Side-chain replacements in a nanobody against an Omnitrophica nucleotidyltransferase domain

The target, a nucleotidyltransferase domain-containing protein from an Omnitrophica bacterium: MVKTKPQLRAIVKRLVAQLEEKSIFVQKLILFGSYVTGKAEEYSDMDIAVISDSFRGKGILKRQELLGEALYSLGEPIEALGYTVSEYRNIKPASFLSEIISSGKVIYSKN

The starting nanobody (VHH): DVQLQASGGGSVQAGGSLRLSCVASQNVIINALVGWYRQVPGSQRERVALIDGDFTNYAGSVEGRFTISRDNAKNSIYLQMNNLKPEDSAVYYCRADFWDDYWGQGTQVTVSS

Structure prediction before any mutation:
Amino acid sequence: MVKTKPQLRAIVKRLVAQLEEKSIFVQKLILFGSYVTGKAEEYSDMDIAVISDSFRGKGILKRQELLGEALYSLGEPIEALGYTVSEYRNIKPASFLSEIISSGKVIYSKN
Amino acid sequence: DVQLQASGGGSVQAGGSLRLSCVASQNVIINALVGWYRQVPGSQRERVALIDGDFTNYAGSVEGRFTISRDNAKNSIYLQMNNLKPEDSAVYYCRADFWDDYWGQGTQVTVSS
């Protein structure tokens, strides 16, 4: 089932809590992919970029491992990508993060 | 329905300046990722500048020439454009994004050599 806005808000709340339990302190979440383009179907994953200083000094494999541990218990079909705050602030041209920011939808922002 | 109203575009000679303004009809820019984008017909919309809290980011082609700012009390977003070049000619769109993604209707900037 394609998630409604209230359902997404509830999922975001649980996601942030699960990430914090794994010591991933979220600065921003950005929804991208089919949920933003309007092409989401009943079984579509939610594509979420997680902006966090907790990824500082960690490579892609370690970020994916940490995200997978947090997402496992959530029970929602989420695909997550982890970015540092520095990467978010210094957006590289033609990067995937640049595309996510330009076409995505901010669904959580700390302060 | 919420609208962002962009204005301040026009024609200017190379080396000139323009200041774009974008006014929201409701308070939707507080806590939002705010930005200016531009588009030339037949091309994809490109990011020009973003502001998010205390942090700003600029496309390399405009860094040092353009300044983004916002005034939350006036529901307004601005782009000061200095030392304009013909390649800056485009329709400029403002954006405010937090849960709801709002875009202005655009304002044309034309820079003649």
């Amino acid at each position: 089932m394609v998630k409604t806005k209230p359902q997404l808000r509830a999922i975001v709340k649980r996601l942030v809590a699960q990430l914090e339990e794994k010591s991933i302190f979220v600065q921003k979440l950005i929804l991208f992919g089919s949920y933003v383009t309007g092409k989401a179907e009943e079984y579509s994953d939610m594509d979420i970029a997680v902006i966090s200083d907790s990824f500082r000094g960690k490579g892609i494999l370690k970020r994916q491992e940490l995200l997978g541990e947090a997402l496992y218990s959530l029970g929602e079909p989420i695909e997550a990508l982890g970015y540092t705050v520095s990467e978010y602030r210094n957006i590289k041209p033609a990067s995937f993060l640049s595309e996510i920011i330009s076409s995505g939808k901010v669904i959580y922002s700390k302060n | 329905d919420v609208q962002l109203q962009a204005s301040g575009g026009g024609s200017v000679q190379a080396g000139g300046s323009l200041r774009l303004s974008c006014v929201a009809s409701q308070n939707v820019i507080i806590n939002a990722l705010v930005g200016w984008y531009r588009q030339v017909p037949g091309s994809q919309r490109e990011r020009v500048a973003l502001i998010d809290g205390d942090f700003t980011n600029y496309a390399g082609s405009v860094e040092g020439r353009f300044t983004i700012s916002r005034d939350n009390a006036k529901n307004s977003i601005y782009l000061q454009m200095n030392n304009l070049k013909p390649e800056d000619s485009a329709v400029y769109y403002c954006r405010a994004d937090f849960w709801d993604d709002y875009w202005g209707q655009g304002t044309q900037v034309t820079v003649s050599s």

Residues are numbered sequentially along each chain, without an antibody numbering scheme. Nothing was measured at the bench: every structure and outcome here was computed.

The site centred on a target strand running from Lys105 to Ser109, just after the loop residue Gly104. Around it lay a helical patch of Lys5, Leu8, Arg9 and Val12, another helical stretch bearing Ser98, Ile101 and Ser102, and a region formed by Lys28, Tyr88, Arg89 and Ile91.

In the starting complex, the nanobody's CDR3 lay along that strand. Its Arg95, Asp97 and Trp99 hydrogen-bonded to the target backbone, Phe98 rested on the strand, and Trp99 and Asp100 reached the patch around target Lys5. From CDR2, Asp52, Phe55 and Asn57 met the region around target Tyr88. Leu33 of CDR1 touched target Val106, while the framework residues Tyr37 and Arg47 touched target Ser102 and Ile91, respectively. Each mutant was made from the best design so far and compared with it.

1. D52R + F98W gave a much poorer predicted binder, for which no reliable binding pose emerged. In CDR2, Asp52 had formed a salt bridge with target Lys28 and a hydrogen bond with target Tyr88. Arginine would put a long, positive side chain against that lysine, a plausible source of trouble. However, CDR3 Phe98 was also enlarged where it lay on target Val106 and Tyr108, so the two effects could not be separated. The starting design was kept.

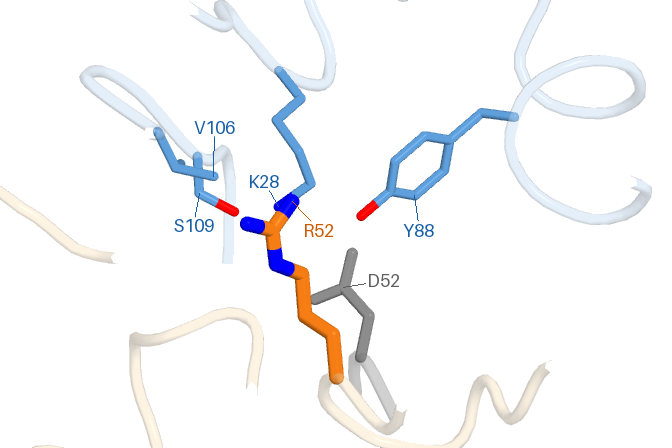
D52R, with the mutant laid onto the earlier design's pose, near target Lys28, Tyr88, Val106 and Ser109; in the close-ups the old side chain is gray, the new one orange and the target's residues blue. In every panel, a dashed line is a polar contact in that particular model; only those that persist from model to model count as bonds in the text.

2. With L50I + D97V, the modelled interaction got weaker. Position 50 in CDR2 only grazed target Ile91 and Ile101, whether as leucine or isoleucine. In CDR3, Asp97 had lain against target Lys105 and Val106 and hydrogen-bonded to the Val106 backbone, whereas valine kept only the Lys105 contact. Binder Asn57 also lost its bond to the backbone of target Arg89. A nonpolar side chain probably suited the strand's exposed backbone poorly, though L50I may have contributed.

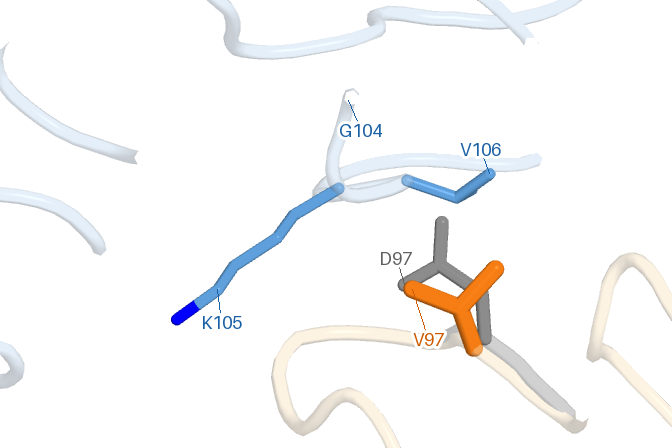
D97V beside target Gly104, Lys105 and Val106.

3. V34L + D100N was predicted to boost binding and became the best design so far. Neither valine nor leucine at CDR1 position 34 made lasting contact with the target. In CDR3, the salt bridge from Asp100 to target Lys5 became a hydrogen bond from Asn100. Exposed salt bridges are often worth little, since both charges must give up water, so a neutral amide may have served as well. Leu34 could equally have helped from within the nanobody. The contacts alone did not explain the gain.

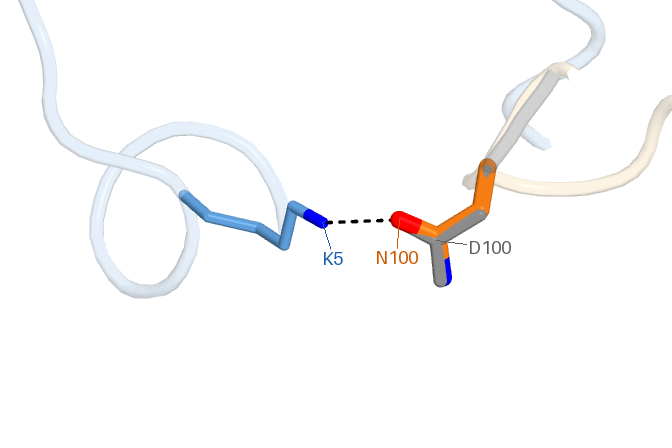
D100N beside target Lys5.

4. L50I + R95N was expected to reduce affinity sharply, and the complex could not be modelled with confidence. Arg95 had reached from CDR3 to the backbone of target Ile101, Ser102 and Gly104, where a helix gives way to a loop. Asparagine is probably too short to do the same. Ile50 had been compatible with a defined complex in mutant 2, which cast some suspicion on Asn95, but neither replacement was tested alone.

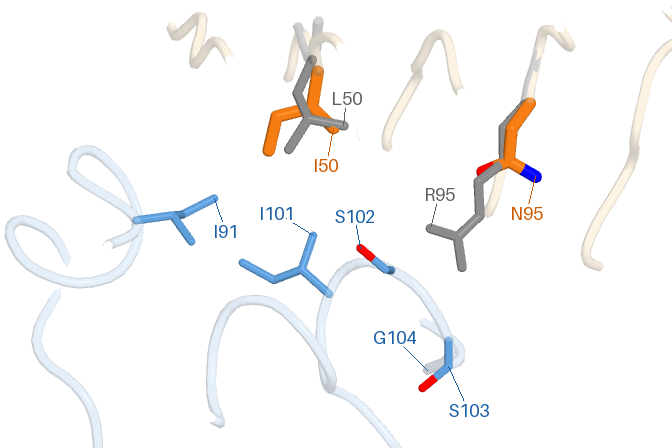
R95N and L50I near target Ile91, Ile101, Ser102, Ser103 and Gly104.

5. D97N made the modelled interaction stronger and was carried forward. Asn97 retained the hydrogen bond to the backbone of target Val106 and the contact with Lys105, and added a bond to the Gly104 backbone. Elsewhere, binder Arg95 settled against target Ser102, and Phe98 lost a contact with target Ser109. Aspartate normally only accepts hydrogen bonds, while an amide can donate as well. That probably made asparagine a better match for the backbone here than either aspartate or valine, which can do neither.

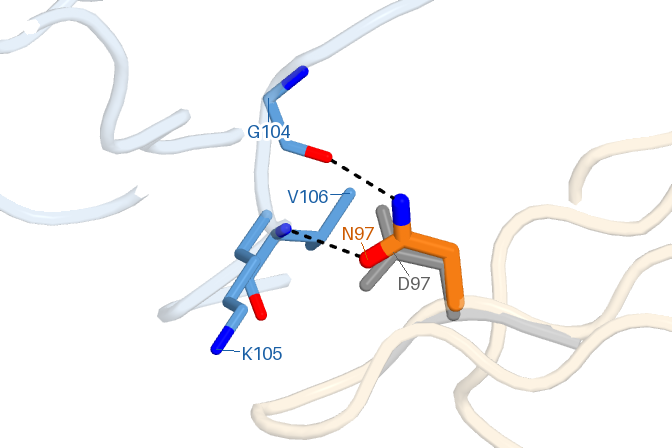
D97N beside target Gly104, Lys105 and Val106.

6. D52L was predicted to be severely damaging. Leucine still touched target Lys28 and Tyr88, but the salt bridge and hydrogen bond made by Asp52 were gone. Binder Phe55 picked up target Val85, while Arg47 and Arg95 lost their close contacts with target Ile91 and Ser102, respectively. As a single replacement, this was good evidence that occupying the space was not enough and that the polar bonds of the carboxylate mattered.

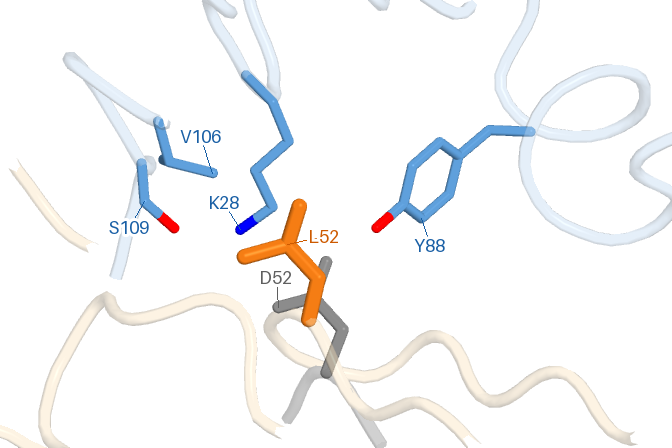
D52L among target Lys28, Tyr88, Val106 and Ser109.

7. N57W was predicted to be tolerated, leaving binding about the same, and was not adopted. CDR2 Asn57 had hydrogen-bonded to the backbone of target Arg89, whereas tryptophan leaned on target Ile91. Framework Arg47 left Ile91 and formed hydrogen bonds with target Ser102 and the Ser98 backbone. The new contacts may have offset those lost, and there was evidently room here for a large ring.

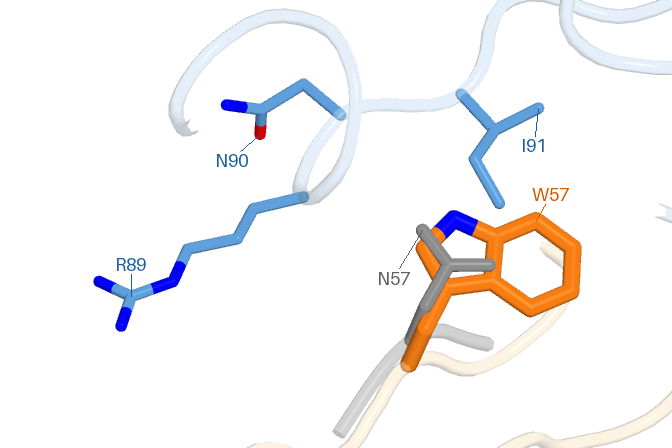
N57W near target Arg89, Asn90 and Ile91.

8. N31F + F55L was predicted to diminish binding greatly. In CDR1, Asn31 had only brushed target Ser109, and phenylalanine reached target Asn111. In CDR2, Phe55 had lain against target Arg89, while leucine met Val85 and Tyr88 instead. Binder Asp52 drew closer to target Lys28, but Arg47 lost target Ile91, and Arg95 lost its packing against target Ser102 and its bond to the Gly104 backbone. Such scattered changes suggested that the nanobody had shifted, which either replacement could have caused.

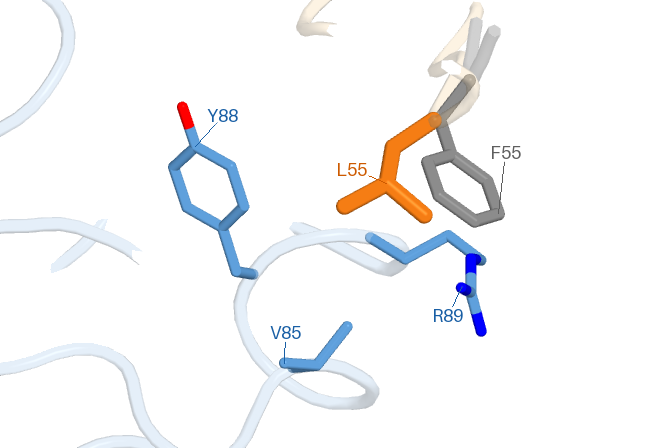
F55L near target Val85, Tyr88 and Arg89.

9. R95E + D101N yielded a better predicted binder, which took over as the best design so far. Glu95 had no persistent contact with the target, so the arginine's bonds to the backbone of target Ile101, Ser102 and Gly104 were given up. Nearby in CDR3, Asp101 had rested against target Lys105, and Asn101 now hydrogen-bonded to the Gly104 backbone. Binder Arg47 gained bonds to target Ser102 and the Ser98 backbone, and Phe55 gained contact with target Tyr88. Other residues thus seemed to take over the work of Arg95, although the credit belonged to the pair. Losing the arginine's bonds was therefore not a sufficient explanation for mutant 4.

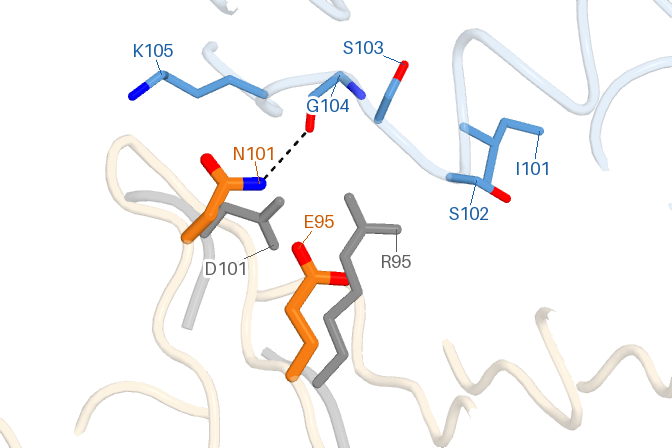
R95E and D101N near target Ile101, Ser102, Ser103, Gly104 and Lys105.

10. N31R + D52P was expected to reduce affinity drastically and left the binding mode unresolved. Proline could offer target Lys28 and Tyr88 neither the charge nor the hydrogen bonding of Asp52, and it may also have distorted CDR2. This agreed with the result for leucine, although the arginine introduced at CDR1 position 31, near target Ser109, may have added to the loss.

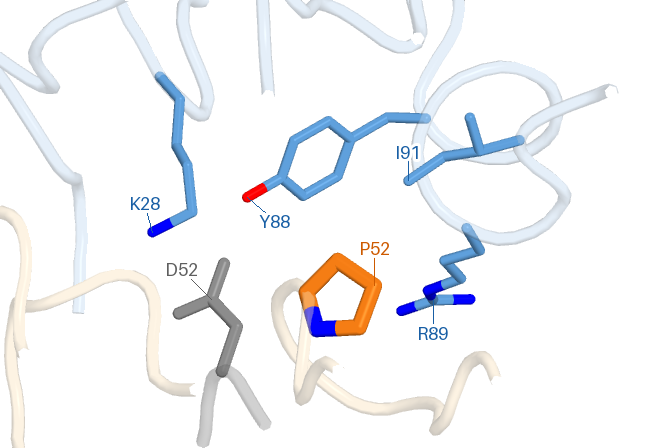
D52P near target Lys28, Tyr88, Arg89 and Ile91.

11. The modelled interaction became far weaker with N57M + W99F. CDR3 Trp99 had spread across target Lys5, Leu8, Arg9, Val12 and Ile107 and hydrogen-bonded to the Ile107 backbone. Phenylalanine, smaller and lacking the indole NH, lost Lys5, Val12 and that bond, but kept the main-chain pairing with target Val106. Met57 still touched target Ile91 but could not bond to the Arg89 backbone as Asn57 had. Binder Tyr37, Arg47 and Phe55 also lost contacts. Since position 57 had tolerated losing that bond in mutant 7, W99F was the likelier cause.

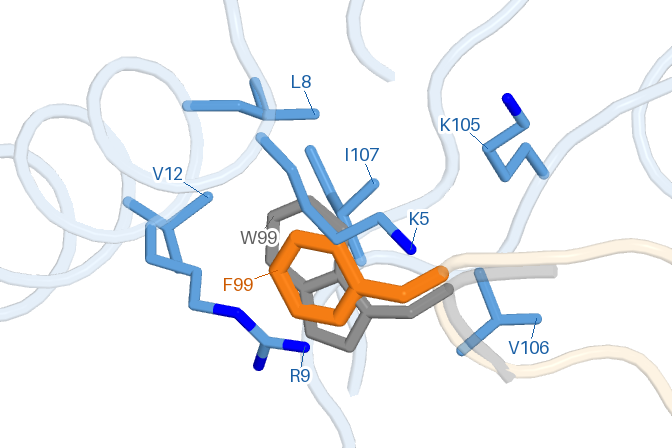
W99F among target Lys5, Leu8, Arg9, Val12, Lys105, Val106 and Ile107.

12. F98W + W99N also produced a far poorer predicted binder. Trp98 kept the contacts of Phe98 with target Val106 and Tyr108 and extended to Ser109. Asn99, however, retained only the main-chain bond to target Val106, and neighbouring Asn100 lost its hydrogen bond to target Lys5. A small polar side chain probably left the hydrophobic surface of target Leu8, Val12 and Ile107 uncovered, and a tryptophan one position earlier did not compensate.

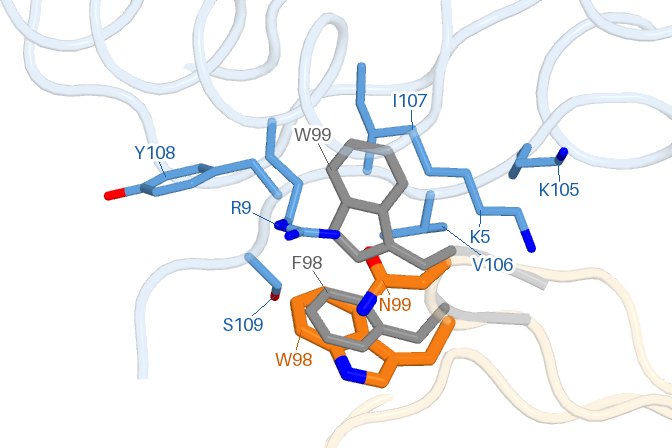
W99N and F98W near target Lys5, Arg9 and Lys105 through Ser109.

13. L33F + W99F was predicted to be highly damaging, with no dependable placement of the nanobody on the target. CDR1 Leu33 had sat against target Val106, which CDR3 also contacted, so a rigid ring may have crowded that spot. Position 99 again lost its indole. Phe99 had allowed a defined complex in mutant 11, hinting that Phe33 added a problem of its own.

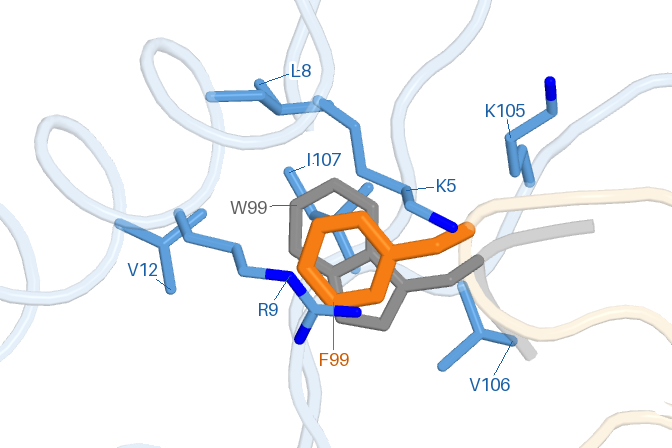
W99F shown with target Lys5, Leu8, Arg9, Val12, Lys105, Val106 and Ile107.

14. F55L + F98N was predicted to diminish binding. Leu55 touched target Tyr88 and Arg89, as Phe55 had, though without a flat ring to lay against them. Asn98 made only glancing contact with target Val106 and none with Tyr108, both of which Phe98 had covered. The lost hydrophobic packing in CDR3 was the more visible change, but Leu55 had now appeared in two weaker mutants and could not be cleared.

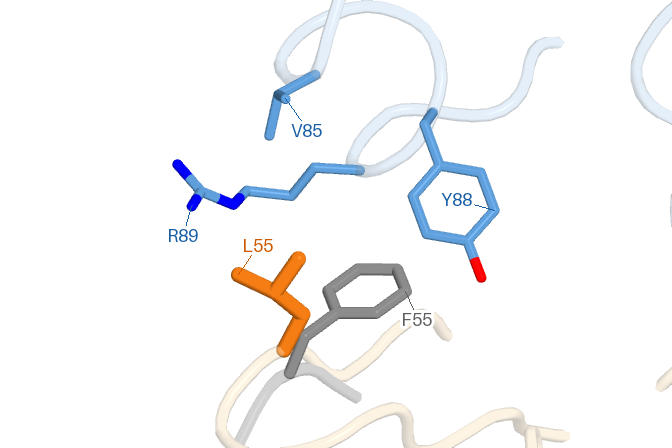
F55L shown with target Val85, Tyr88 and Arg89.

15. N31I weakened the modelled interaction. Like asparagine, isoleucine at this CDR1 position scarcely reached target Ser109. The losses lay elsewhere, between binder Tyr37 and target Ser102 and between binder Asn100 and target Lys5. The local contacts did not explain this, though a beta-branched side chain may have altered the shape of the loop.

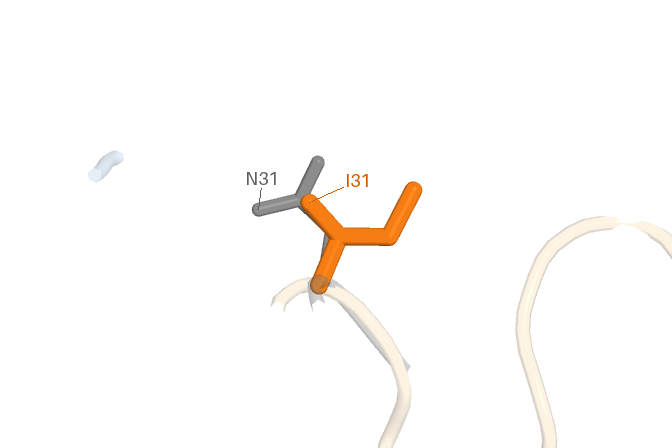
N31I, with no target residue close enough to be drawn.

16. For N31E + D52Y, predicted binding fell steeply, and no trustworthy complex was obtained. Tyrosine at position 52 can form hydrogen bonds, but it is bulky and has no negative charge to pair with target Lys28. It probably could not reproduce the way Asp52 engaged both Lys28 and Tyr88. The share due to Glu31, at the edge of the interface in CDR1, remained unknown.

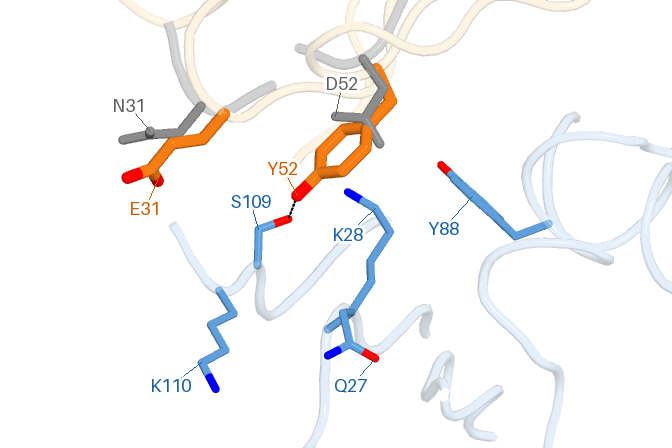
D52Y and N31E near target Gln27, Lys28, Tyr88, Ser109 and Lys110.

17. F55Y + N101P was expected to reduce affinity. Tyr55 stayed against target Arg89 and added a hydrogen bond to its backbone, but lost the contact Phe55 had with target Tyr88. In CDR3, Pro101 touched target Lys105 and, having no hydrogen-bond donor, gave up the bond from Asn101 to the Gly104 backbone. Binder Tyr37 also lost target Ser102. The new bond in CDR2 apparently did not pay for these losses, whichever replacement was chiefly responsible.

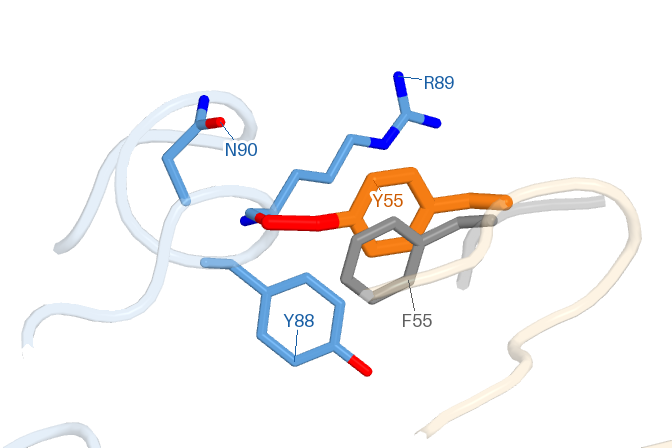
F55Y near target Tyr88, Arg89 and Asn90.

18. L33I gave a poorer predicted binder. Isoleucine kept the contact of Leu33 with target Val106 and added target Lys28 and Tyr88, while binder Arg47 lost target Ile91. Touching more residues did not help. The altered branching may have crowded the partners of Asp52 or nudged the nanobody out of position.

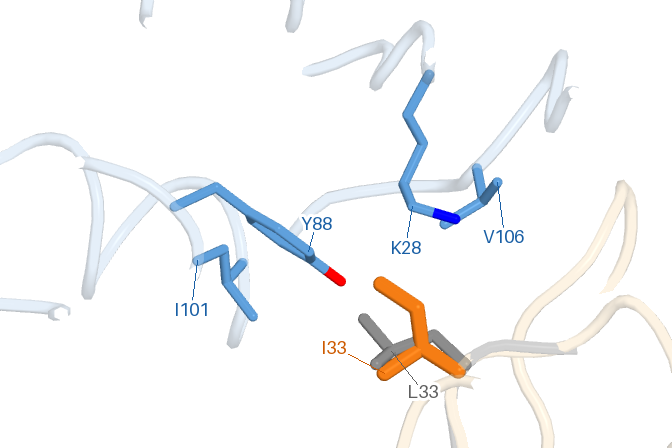
L33I among target Lys28, Tyr88, Ile101 and Val106.

The best design overall was mutant 9, carrying V34L + R95E + D97N + D100N + D101N. It was a far better predicted binder than the starting nanobody, and its interface was modelled with confidence.

Its sequence: DVQLQASGGGSVQAGGSLRLSCVASQNVIINALLGWYRQVPGSQRERVALIDGDFTNYAGSVEGRFTISRDNAKNSIYLQMNNLKPEDSAVYYCEANFWNNYWGQGTQVTVSS

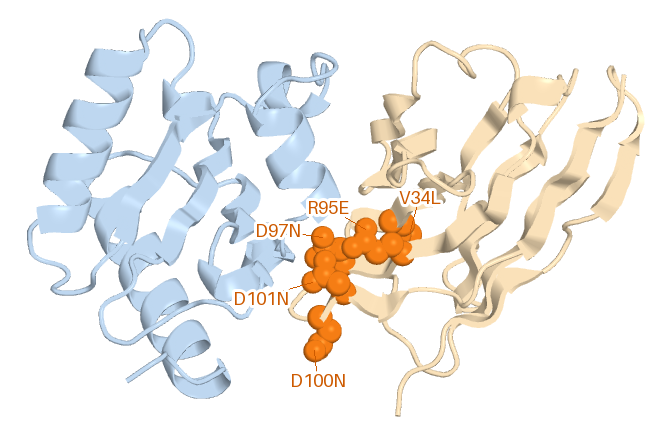
The whole final complex, with the target pale blue, the binder pale orange and the side chains that differ from the start shown as orange spheres.

Against this target, the predictions favor a binder with two anchors. One is Asp52, a short acidic side chain that engages target Lys28 and Tyr88. The other is Trp99, which covers the patch around target Leu8, Val12 and Ile107 while its main chain pairs with Val106. Every mutant that altered either was a much poorer predicted binder, although only D52L was tested alone.

Along the strand, the predictions favor neutral amides that can bond to the backbone of target Gly104 and Val106. The evidence is direct for binder Asn97. Asn101, and Asn100 facing target Lys5, were accepted together with Glu95 and Leu34, respectively, neither of which held the target itself. The favored supporting residues are Leu33 and Phe98 over target Val106, Phe55 against target Tyr88 and Arg89, and Asn31 at the rim, with framework Tyr37 and Arg47 meeting target Ser102. Position 57 can take asparagine or tryptophan.

The predictions argue against removing the charge at binder position 52, shrinking the ring at 99, or putting isoleucine at 31 or 33. More tentatively, they disfavor side chains at 97 and 101 that cannot hydrogen-bond, a small polar residue at 98, and extra bulk at 33.